Notebook: nanobody substitutions against a DUF5678 domain-containing protein

The target is a DUF5678 domain-containing protein from Planctomycetota, possibly one domain of it: MRKPDVTIRGTRHASAQEAIAQVSVSRDNHAIVVGGTYLSVAKAEAERLEASGIPFAYLCVRDGRIVTVPVHD

The binder is a nanobody, numbered sequentially along the chain, and its starting sequence is the first reference: QVQLQESGGGLVQAGGSLRLSCAASGISISNRNMAWYRQTPGKQRERIAIILSDGIIDYVDSVKGRFTISRDDAKNTMYLQMNSLIPEDTAVYYCNLLAATPSELRVFWGRGTQVTVSS

Predicted structure:
């Protein structure tokens, strides 16, 4: 069954570091990676992406290192 | 307007090979990330191979060494060469393309092609 195409608004970044840096200046944004593309997005956009069923991961910092937190069903 | 069309699926004996194609129309694949996903009934869709616009390629462990992703930008087509197939590879295979601008990400999917590996 074909998944619906989706458009997600946010800011594209060249790296995980840049996406995370953007989030540090706004408490409403999330840093994510979708199919190799790094984005900073508003919470509502991340929720739309979760609802769409498209696999992605949140980017966060743990012990000074960037980690990915995959979103599962 | 944008369409991704998979082809090359079918029934194959274990140990056999298939080559999947994903032809894009209404959008160029140049400078875009593309991937192959697969899905079995009752399970979530799994990304098995990805090819980035800069040529970086990655695979999940279960297909590494057996599957090869490639692209031909002039033909606007991505490929998946599948060798040494096993029954566990039975799934619907989907083409995925990401089109990013500085302010949005558009995610496109193909219709899927069935691959069935018999023992």
């Amino acid at each position: 069954m074909r998944k619906p195409d989706v458009t997600i608004r946010g800011t594209r970044h060249a790296s995980a570091q840049e996406a995370i840096a953007q989030v540090s200046v706004s408490r409403d944004n999330h840093a994510i990676v979708v199919g190799g593309t790094y984005l900073s997005v508003a919470k509502a956009e991340a929720e739309r992406l979760e609802a769409s069923g498209i696999p992605f991961a949140y980017l966060c910092v743990r012990d000074g290192r960037i980690v990915t937190v995959p979103v599962h069903d | 307007q944008v369409q991704l069309q998979e082809s090359g699926g079918g029934l194959v004996q274990a140990g056999g090979s298939l080559r999947l194609s994903c032809a894009a129309s209404g959008i160029s694949i140049s400078n875009r990330n593309m991937a192959w996903y697969r899905q079995t009934p009752g399970k979530q869709r799994e990304r098995i191979a990805i090819i980035l616009s800069d040529g970086i390629i990655d695979y999940v462990d279960s297909v590494k060494g057996r599957f090869t992703i490639s692209r031909d930008d002039a033909k606007n087509t991505m490929y998946l060469q599948m060798n040494s197939l096993i029954p566990e590879d039975t799934a619907v295979y989907y083409c995925n393309l990401l089109a990013a601008t500085p302010s949005e990400l558009r995610v496109f999917w193909g219709r899927g092609t069935q691959v069935t590996v018999s023992s």

Structures and outcomes alike are computed, not measured: each mutant is judged from its predicted complex and how well that predicted interface scores.

1. The first mutant carries L52E in CDR2 and P102A in CDR3. It ranks level with the reference in silico, so the reference stays. L52 only grazes the target's G35 and G36, and E52 does the same, so a charge gained here changes little. P102 pairs backbone to backbone with the target's R12, and A102 keeps that hydrogen bond. The likely reason for the tie is that neither original side chain was doing much at the interface.

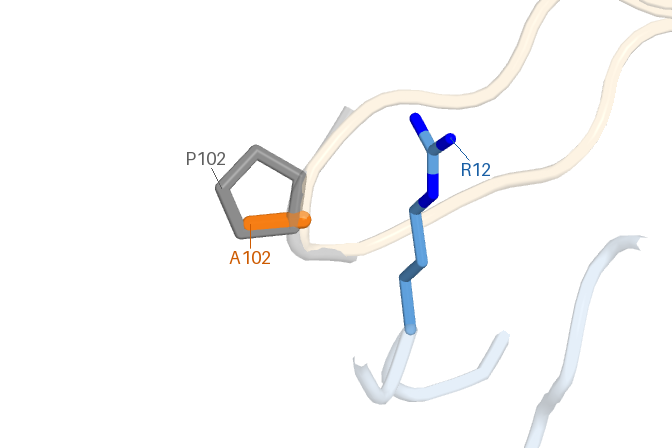
Close-up of P102A, with the old side chain in gray, the new one in orange and the target's R12 in blue. Each close-up shows one of several predicted models, with close polar atoms joined by dashes; some don't hold up in repeat predictions, and the text doesn't count them.

2. This mutant pairs L98S with A100H, both in CDR3. It ranks worse than the reference and is set aside. In the reference, L98 lies against the target's V34 and G35, while A100 rests on the target's R12. The mutant's own contacts are not predicted with confidence, so what S98 and H100 do is unknown. Serine is much smaller than leucine and may leave part of the space at 98 unfilled, but histidine at 100 could equally be to blame.

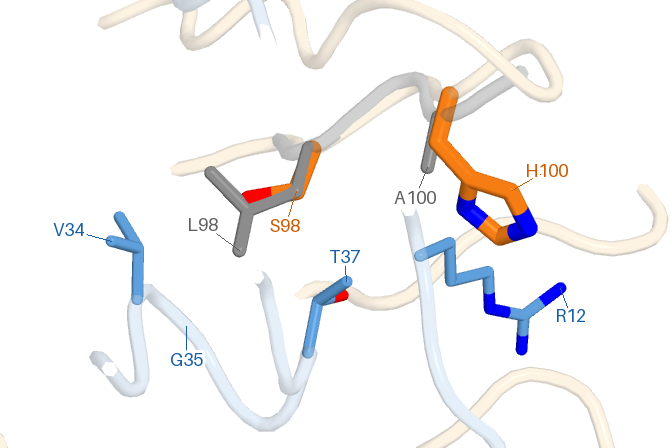
Close-up of L98S and A100H beside the target's R12, V34, G35 and T37.

3. Two substitutions to glycine come next: N33G in CDR1 and S103G in CDR3. The mutant underperforms the reference, which remains in place. N33 uses its side chain to hydrogen-bond to the backbone of the target's G35 and to T37. S103 forms a backbone-to-backbone hydrogen bond with the target's G10. No reliable placement emerges for either glycine. Glycine has no side chain, so G33 cannot make the N33 bonds, a probable source of the loss, though the share due to S103G is not separated.

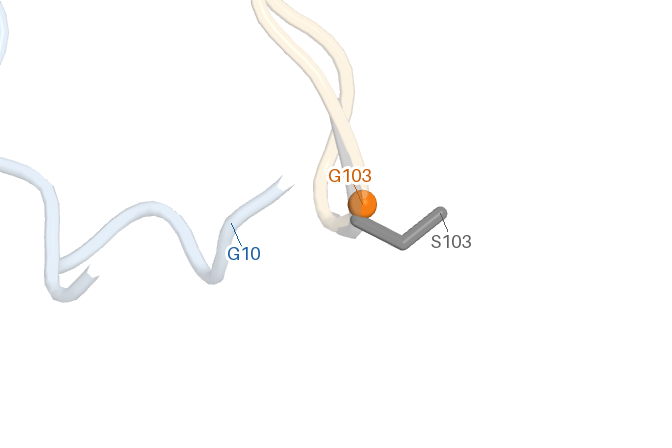
Close-up of S103G beside the target's G10.

4. L98A and S103T, both in CDR3, are made together. In silico the pair ranks worse, and the reference is unchanged. L98 loses most of its bulk on becoming alanine, and with it, probably, some of its contact with the target's V34 and G35. S103T is a gentler change: threonine keeps the hydroxyl and adds a methyl, next to the backbone bond with the target's G10. The predicted pose is too uncertain to show whether that bond survives, or which substitution costs more.

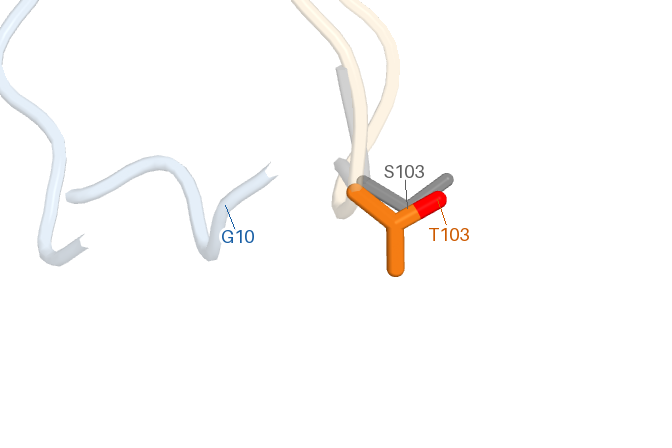
Close-up of S103T beside the target's G10.

5. Here L98V is combined with E104I, again in CDR3. The mutant falls below the reference and is not carried forward. Valine is still nonpolar but shorter than leucine, so it may reach less of the target's V34 and G35. E104 lies against the target's T7, and isoleucine there gives up a negative charge for a greasy side chain. With the new contacts unresolved, the setback belongs to the pair and not to either substitution.

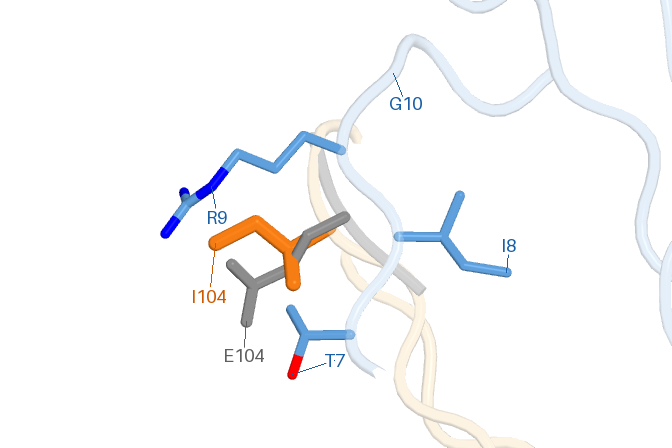
Close-up of E104I beside the target's T7, I8, R9 and G10.

6. The next mutant has L98W and F108L, one enlarging a CDR3 side chain and the other trimming one. It underperforms in silico, leaving the reference as it was. W98 is far bulkier than the leucine that sits on the target's V34 and G35, and crowding is a plausible cause. F108 packs against the target's D5, and leucine there loses the aromatic ring. The model does not place the new side chains dependably, so the two effects cannot be told apart.

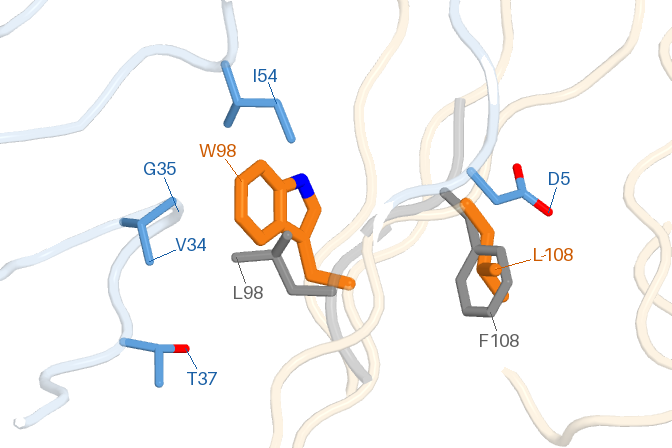
Close-up of L98W and F108L beside the target's D5, V34, G35, T37 and I54.

7. I29V in CDR1 joins S103T in CDR3. This mutant outperforms the reference and becomes the new one, so V29 and T103 are carried forward. Position 29 has no steady contact with the target before or after. T103 keeps the backbone pairing with the target's G10 that S103 had. Elsewhere, V107 no longer packs on the target's V6. These contacts do not explain the gain. They do show that threonine is tolerated at 103, which casts more suspicion on L98A in mutant 4.

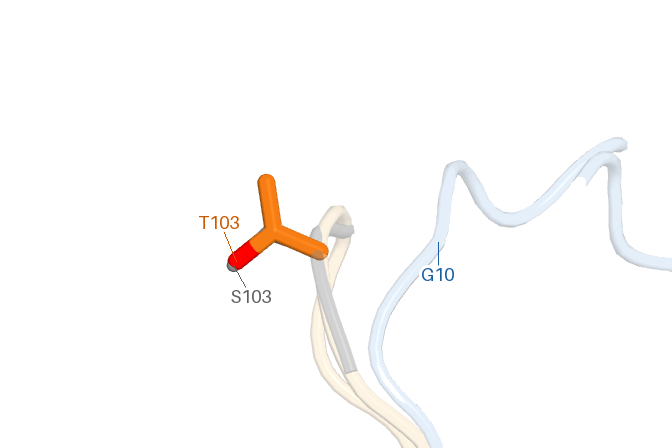
Close-up of S103T beside the target's G10.

8. I50V in CDR2 is tried with L105T in CDR3. The mutant ranks far worse, and the reference holds. I50 packs on the target's G35, and valine is only slightly smaller. L105 does more: its backbone pairs with that of the target's I8, and its side chain lies among I8, V34, T37 and L39. Threonine is smaller and more polar, a poor match for these largely nonpolar neighbors, so L105T is the likelier culprit. The mutant's pose is too uncertain to confirm this.

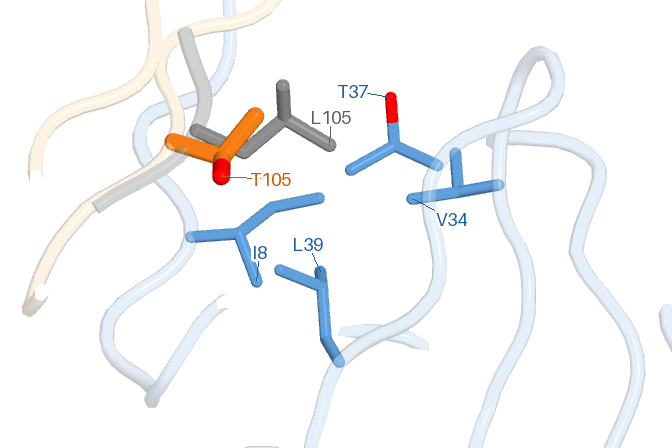
Close-up of L105T beside the target's I8, V34, T37 and L39.

9. Neighboring CDR3 positions change together in V107F and F108Y. The result ranks far below the reference, which is kept. V107 pairs backbone to backbone with the target's V6 and packs on I54. F108 packs on the target's D5, and tyrosine keeps the ring while adding a hydroxyl. Phenylalanine is much larger than valine, so a poor fit at 107 is a reasonable guess. Neither new side chain is positioned clearly enough to test it.

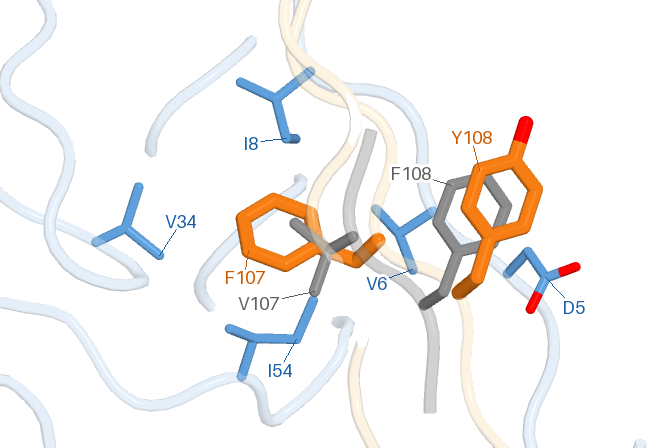
Close-up of V107F and F108Y beside the target's D5, V6, I8, V34 and I54.

10. L105M and F108H are the next CDR3 pair. In silico the mutant drops far below the reference, which does not change. Methionine is nonpolar like leucine, but longer and unbranched, so it may not fill the space between the target's I8, V34, T37 and L39 in the same way. H108 replaces the phenylalanine that packs on the target's D5 with a smaller, more polar ring. The new interface is not confidently modelled, and the blame stays shared.

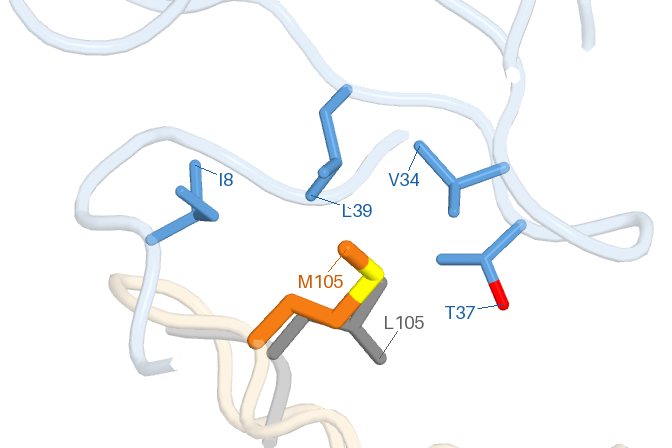
Close-up of L105M beside the target's I8, V34, T37 and L39.

11. This mutant brings I50W in CDR2 together with L98K in CDR3. It performs far worse than the reference and is dropped. Both original side chains pack on the target's G35. Tryptophan is much larger than isoleucine, while lysine puts a positive charge where leucine was nonpolar. Either could disturb this shared patch, and probably one or both do, but the prediction gives no trustworthy picture of the altered contacts.

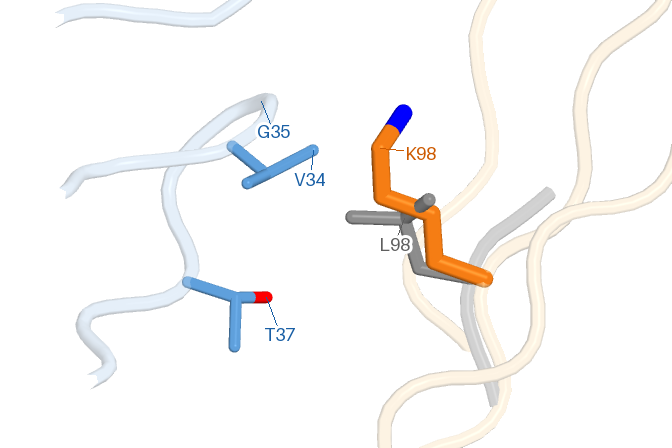
Close-up of L98K beside the target's V34, G35 and T37.

12. L105T returns, now alongside R106P in CDR3. The mutant again ranks far worse, with the reference untouched. T105 offers less nonpolar surface than L105 to the target's I8, V34 and L39, as in mutant 8. R106 packs on the target's T7, and proline removes both its length and its charge while stiffening the chain. The repeated heavy loss with L105T is suggestive, but both mutants containing it carry a second substitution, and neither has a dependable pose.

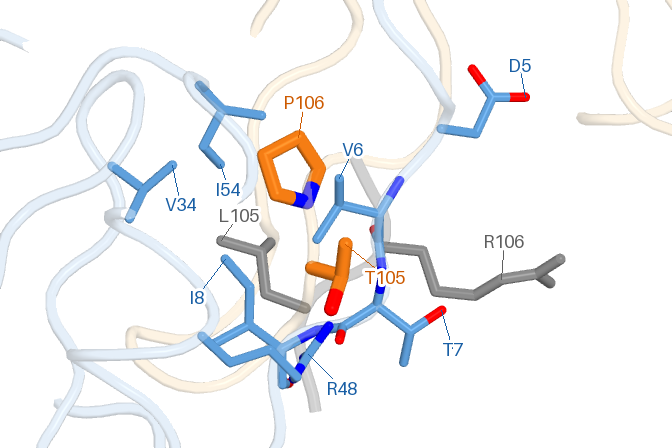
Close-up of L105T and R106P, with the mutant laid onto the earlier design's pose, beside the target's D5, V6, T7, I8, V34, R48 and I54.

13. I50M in CDR2 is paired with T101E in CDR3. It ranks worse than the reference, so neither substitution is kept. This time the contacts are readable, and they hardly move: M50 still packs on the target's G35, and E101 still only brushes the target's R12. Opposite charges at 101 and R12 might be expected to help, yet no benefit appears. The listed contacts do not account for the decline.

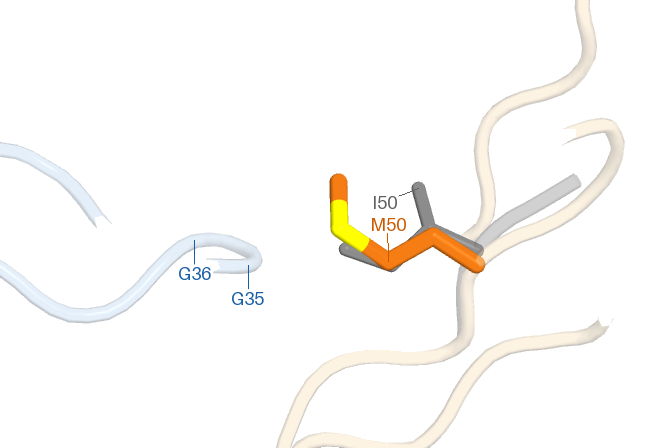
Close-up of I50M beside the target's G35 and G36.

14. Two substitutions seen before, L98V and L105M, are now combined in CDR3. The mutant ranks far worse, and the reference stands. L98 packs on the target's G35, while L105 is surrounded by I8, V34, T37 and L39. Both replacements remain nonpolar, so greasiness alone is evidently not enough. A mismatch in size or shape is the simplest inference, although the modelled contacts are too unsure to show where it arises.

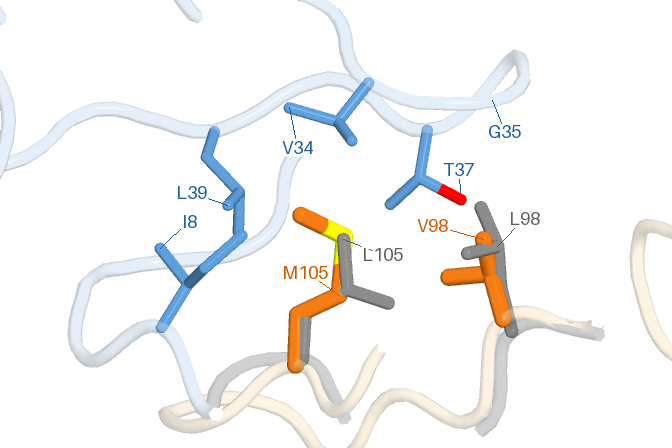
Close-up of L98V and L105M beside the target's I8, V34, G35, T37 and L39.

15. A100P and V107I both fall in CDR3. Together they underperform the reference, which is retained. Locally the picture looks sound: P100 still packs on the target's R12, and I107 keeps its backbone pairing with V6, still touches I54 and adds packing on V6. Elsewhere, however, L105 loses its contact with the target's T37. The slightly larger isoleucine may nudge its surroundings, but proline could do so too, and extra packing at 107 clearly does not guarantee a better rank.

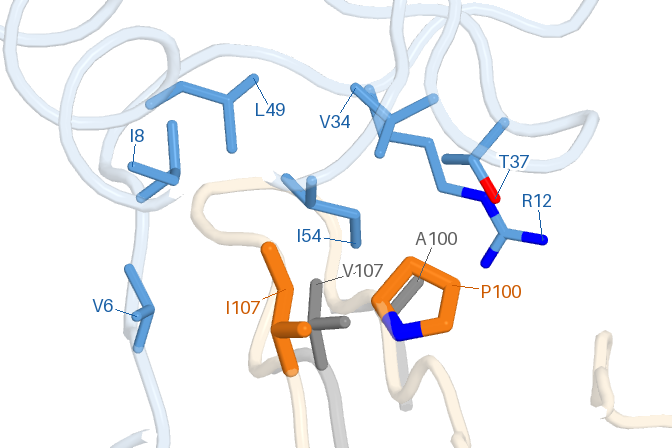
Close-up of A100P and V107I beside the target's V6, I8, R12, V34, T37, L49 and I54.

16. L98N and T101R, another CDR3 pair, come next. The mutant ranks better than the reference and replaces it, so N98 and R101 are carried forward. The contacts give little hint why. N98 touches the target's V34 and G35 only lightly, where L98 had packed on G35, and I50 loses its own packing on G35. R101 grazes the target's R12 just as T101 did, despite the like charges. The gain belongs to the pair and remains unexplained.

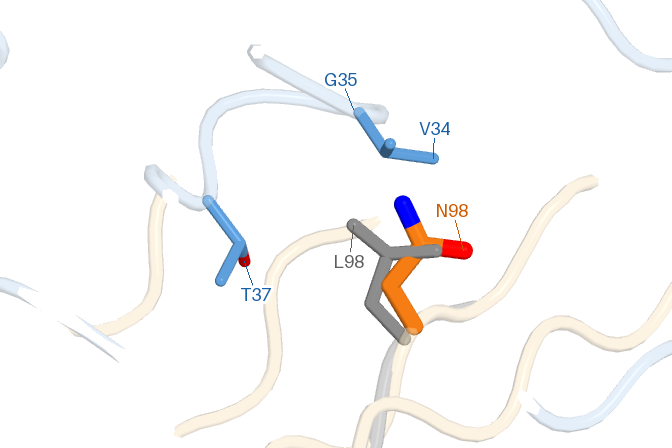
Close-up of L98N beside the target's V34, G35 and T37.

17. I56T in CDR2 is made with N98Q in CDR3. The mutant outperforms the reference and takes its place, carrying T56 and Q98 forward. Position 56 has no steady contact with the target in either version. At 98 the change is visible: N98 made only light contact, whereas the side chain of Q98 hydrogen-bonds to the backbone of the target's V34 and to T37. Glutamine is one carbon longer than asparagine, and this extra reach probably helps. One bond from N33 to the backbone of the target's G36 is lost, and I56T may also contribute.

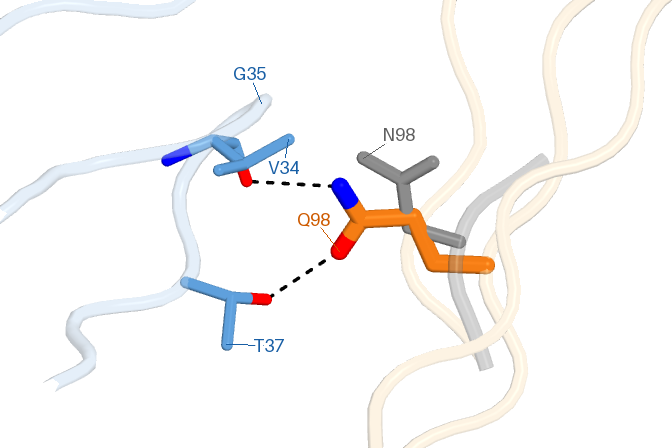
Close-up of N98Q beside the target's V34, G35 and T37.

18. The last mutant has L105Q and R106N in CDR3. It ranks far worse, and the reference from mutant 17 is final. Q105 puts a polar side chain where leucine meets the target's I8, V34, T37 and L39, a probable mismatch. N106 is shorter than the arginine that packs on the target's T7 and carries no charge. The predicted pose is not firm enough to divide the loss between them.

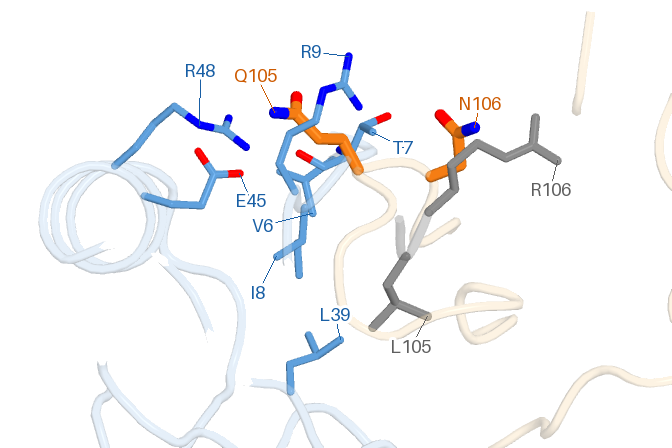
Close-up of L105Q and R106N, with the mutant laid onto the earlier design's pose, beside the target's T7, V6, I8, R9, L39, E45 and R48.

The overall best design is therefore mutant 17, which differs from the start by I29V, I56T, L98Q, T101R and S103T. It ranks far better than the start in silico, with moderate confidence in its predicted interface: QVQLQESGGGLVQAGGSLRLSCAASGISVSNRNMAWYRQTPGKQRERIAIILSDGTIDYVDSVKGRFTISRDDAKNTMYLQMNSLIPEDTAVYYCNLQAARPTELRVFWGRGTQVTVSS

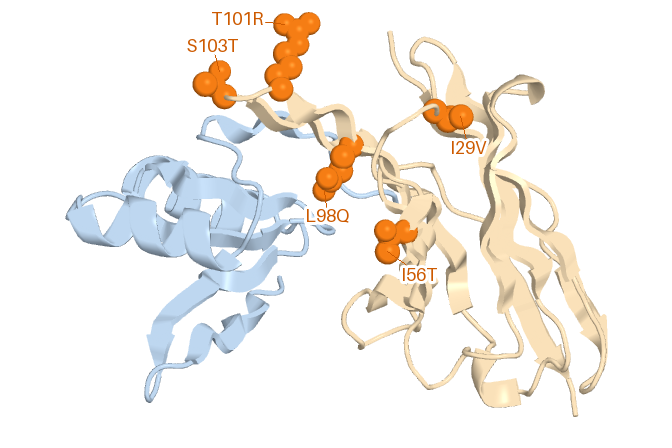
The whole final complex, with the target in pale blue, the binder in pale orange and the side chains that differ from the start as orange spheres.

What this target wants, as far as the predictions go, is a CDR3 that runs along its V6 to R12 stretch through backbone hydrogen bonds, with a few well-fitted side chains beside it. Positions 102, 103, 105 and 107 make those backbone bonds. Alanine at 102 and threonine at 103 keep them, so side chains there seem to have some freedom.

Position 105 gives the most consistent signal. The predictions favor leucine among the target's I8, V34, T37 and L39. Threonine, methionine and glutamine all come with heavy losses, though always beside a second substitution. Position 107 favors a compact nonpolar side chain: valine is kept, while isoleucine and phenylalanine appear only in lower-ranked pairs.

Position 98 favors a medium-sized, uncharged side chain able to hydrogen-bond, with glutamine the best found. Alanine, serine, valine, tryptophan and lysine all sit in mutants that fall behind, so it seems wise to avoid side chains that are too small, too bulky or charged. N33 is worth keeping for its side-chain bonds to the G35 backbone and T37. Isoleucine at 50 is the safest choice facing G35, since valine, methionine and tryptophan bring no gain in the pairs tried.

At the edges, the predictions favor keeping E104 and R106 against T7, F108 against D5, and a small alanine at 100 beside R12. The evidence for each is weaker, because every substitution there came with another. At 101, arginine appears in a better mutant and glutamate in a worse one, the reverse of what simple charge pairing with R12 would suggest, so charge alone is a poor guide there. Positions 29 and 56 make no steady contact, and their changes are best treated as passengers until tested alone.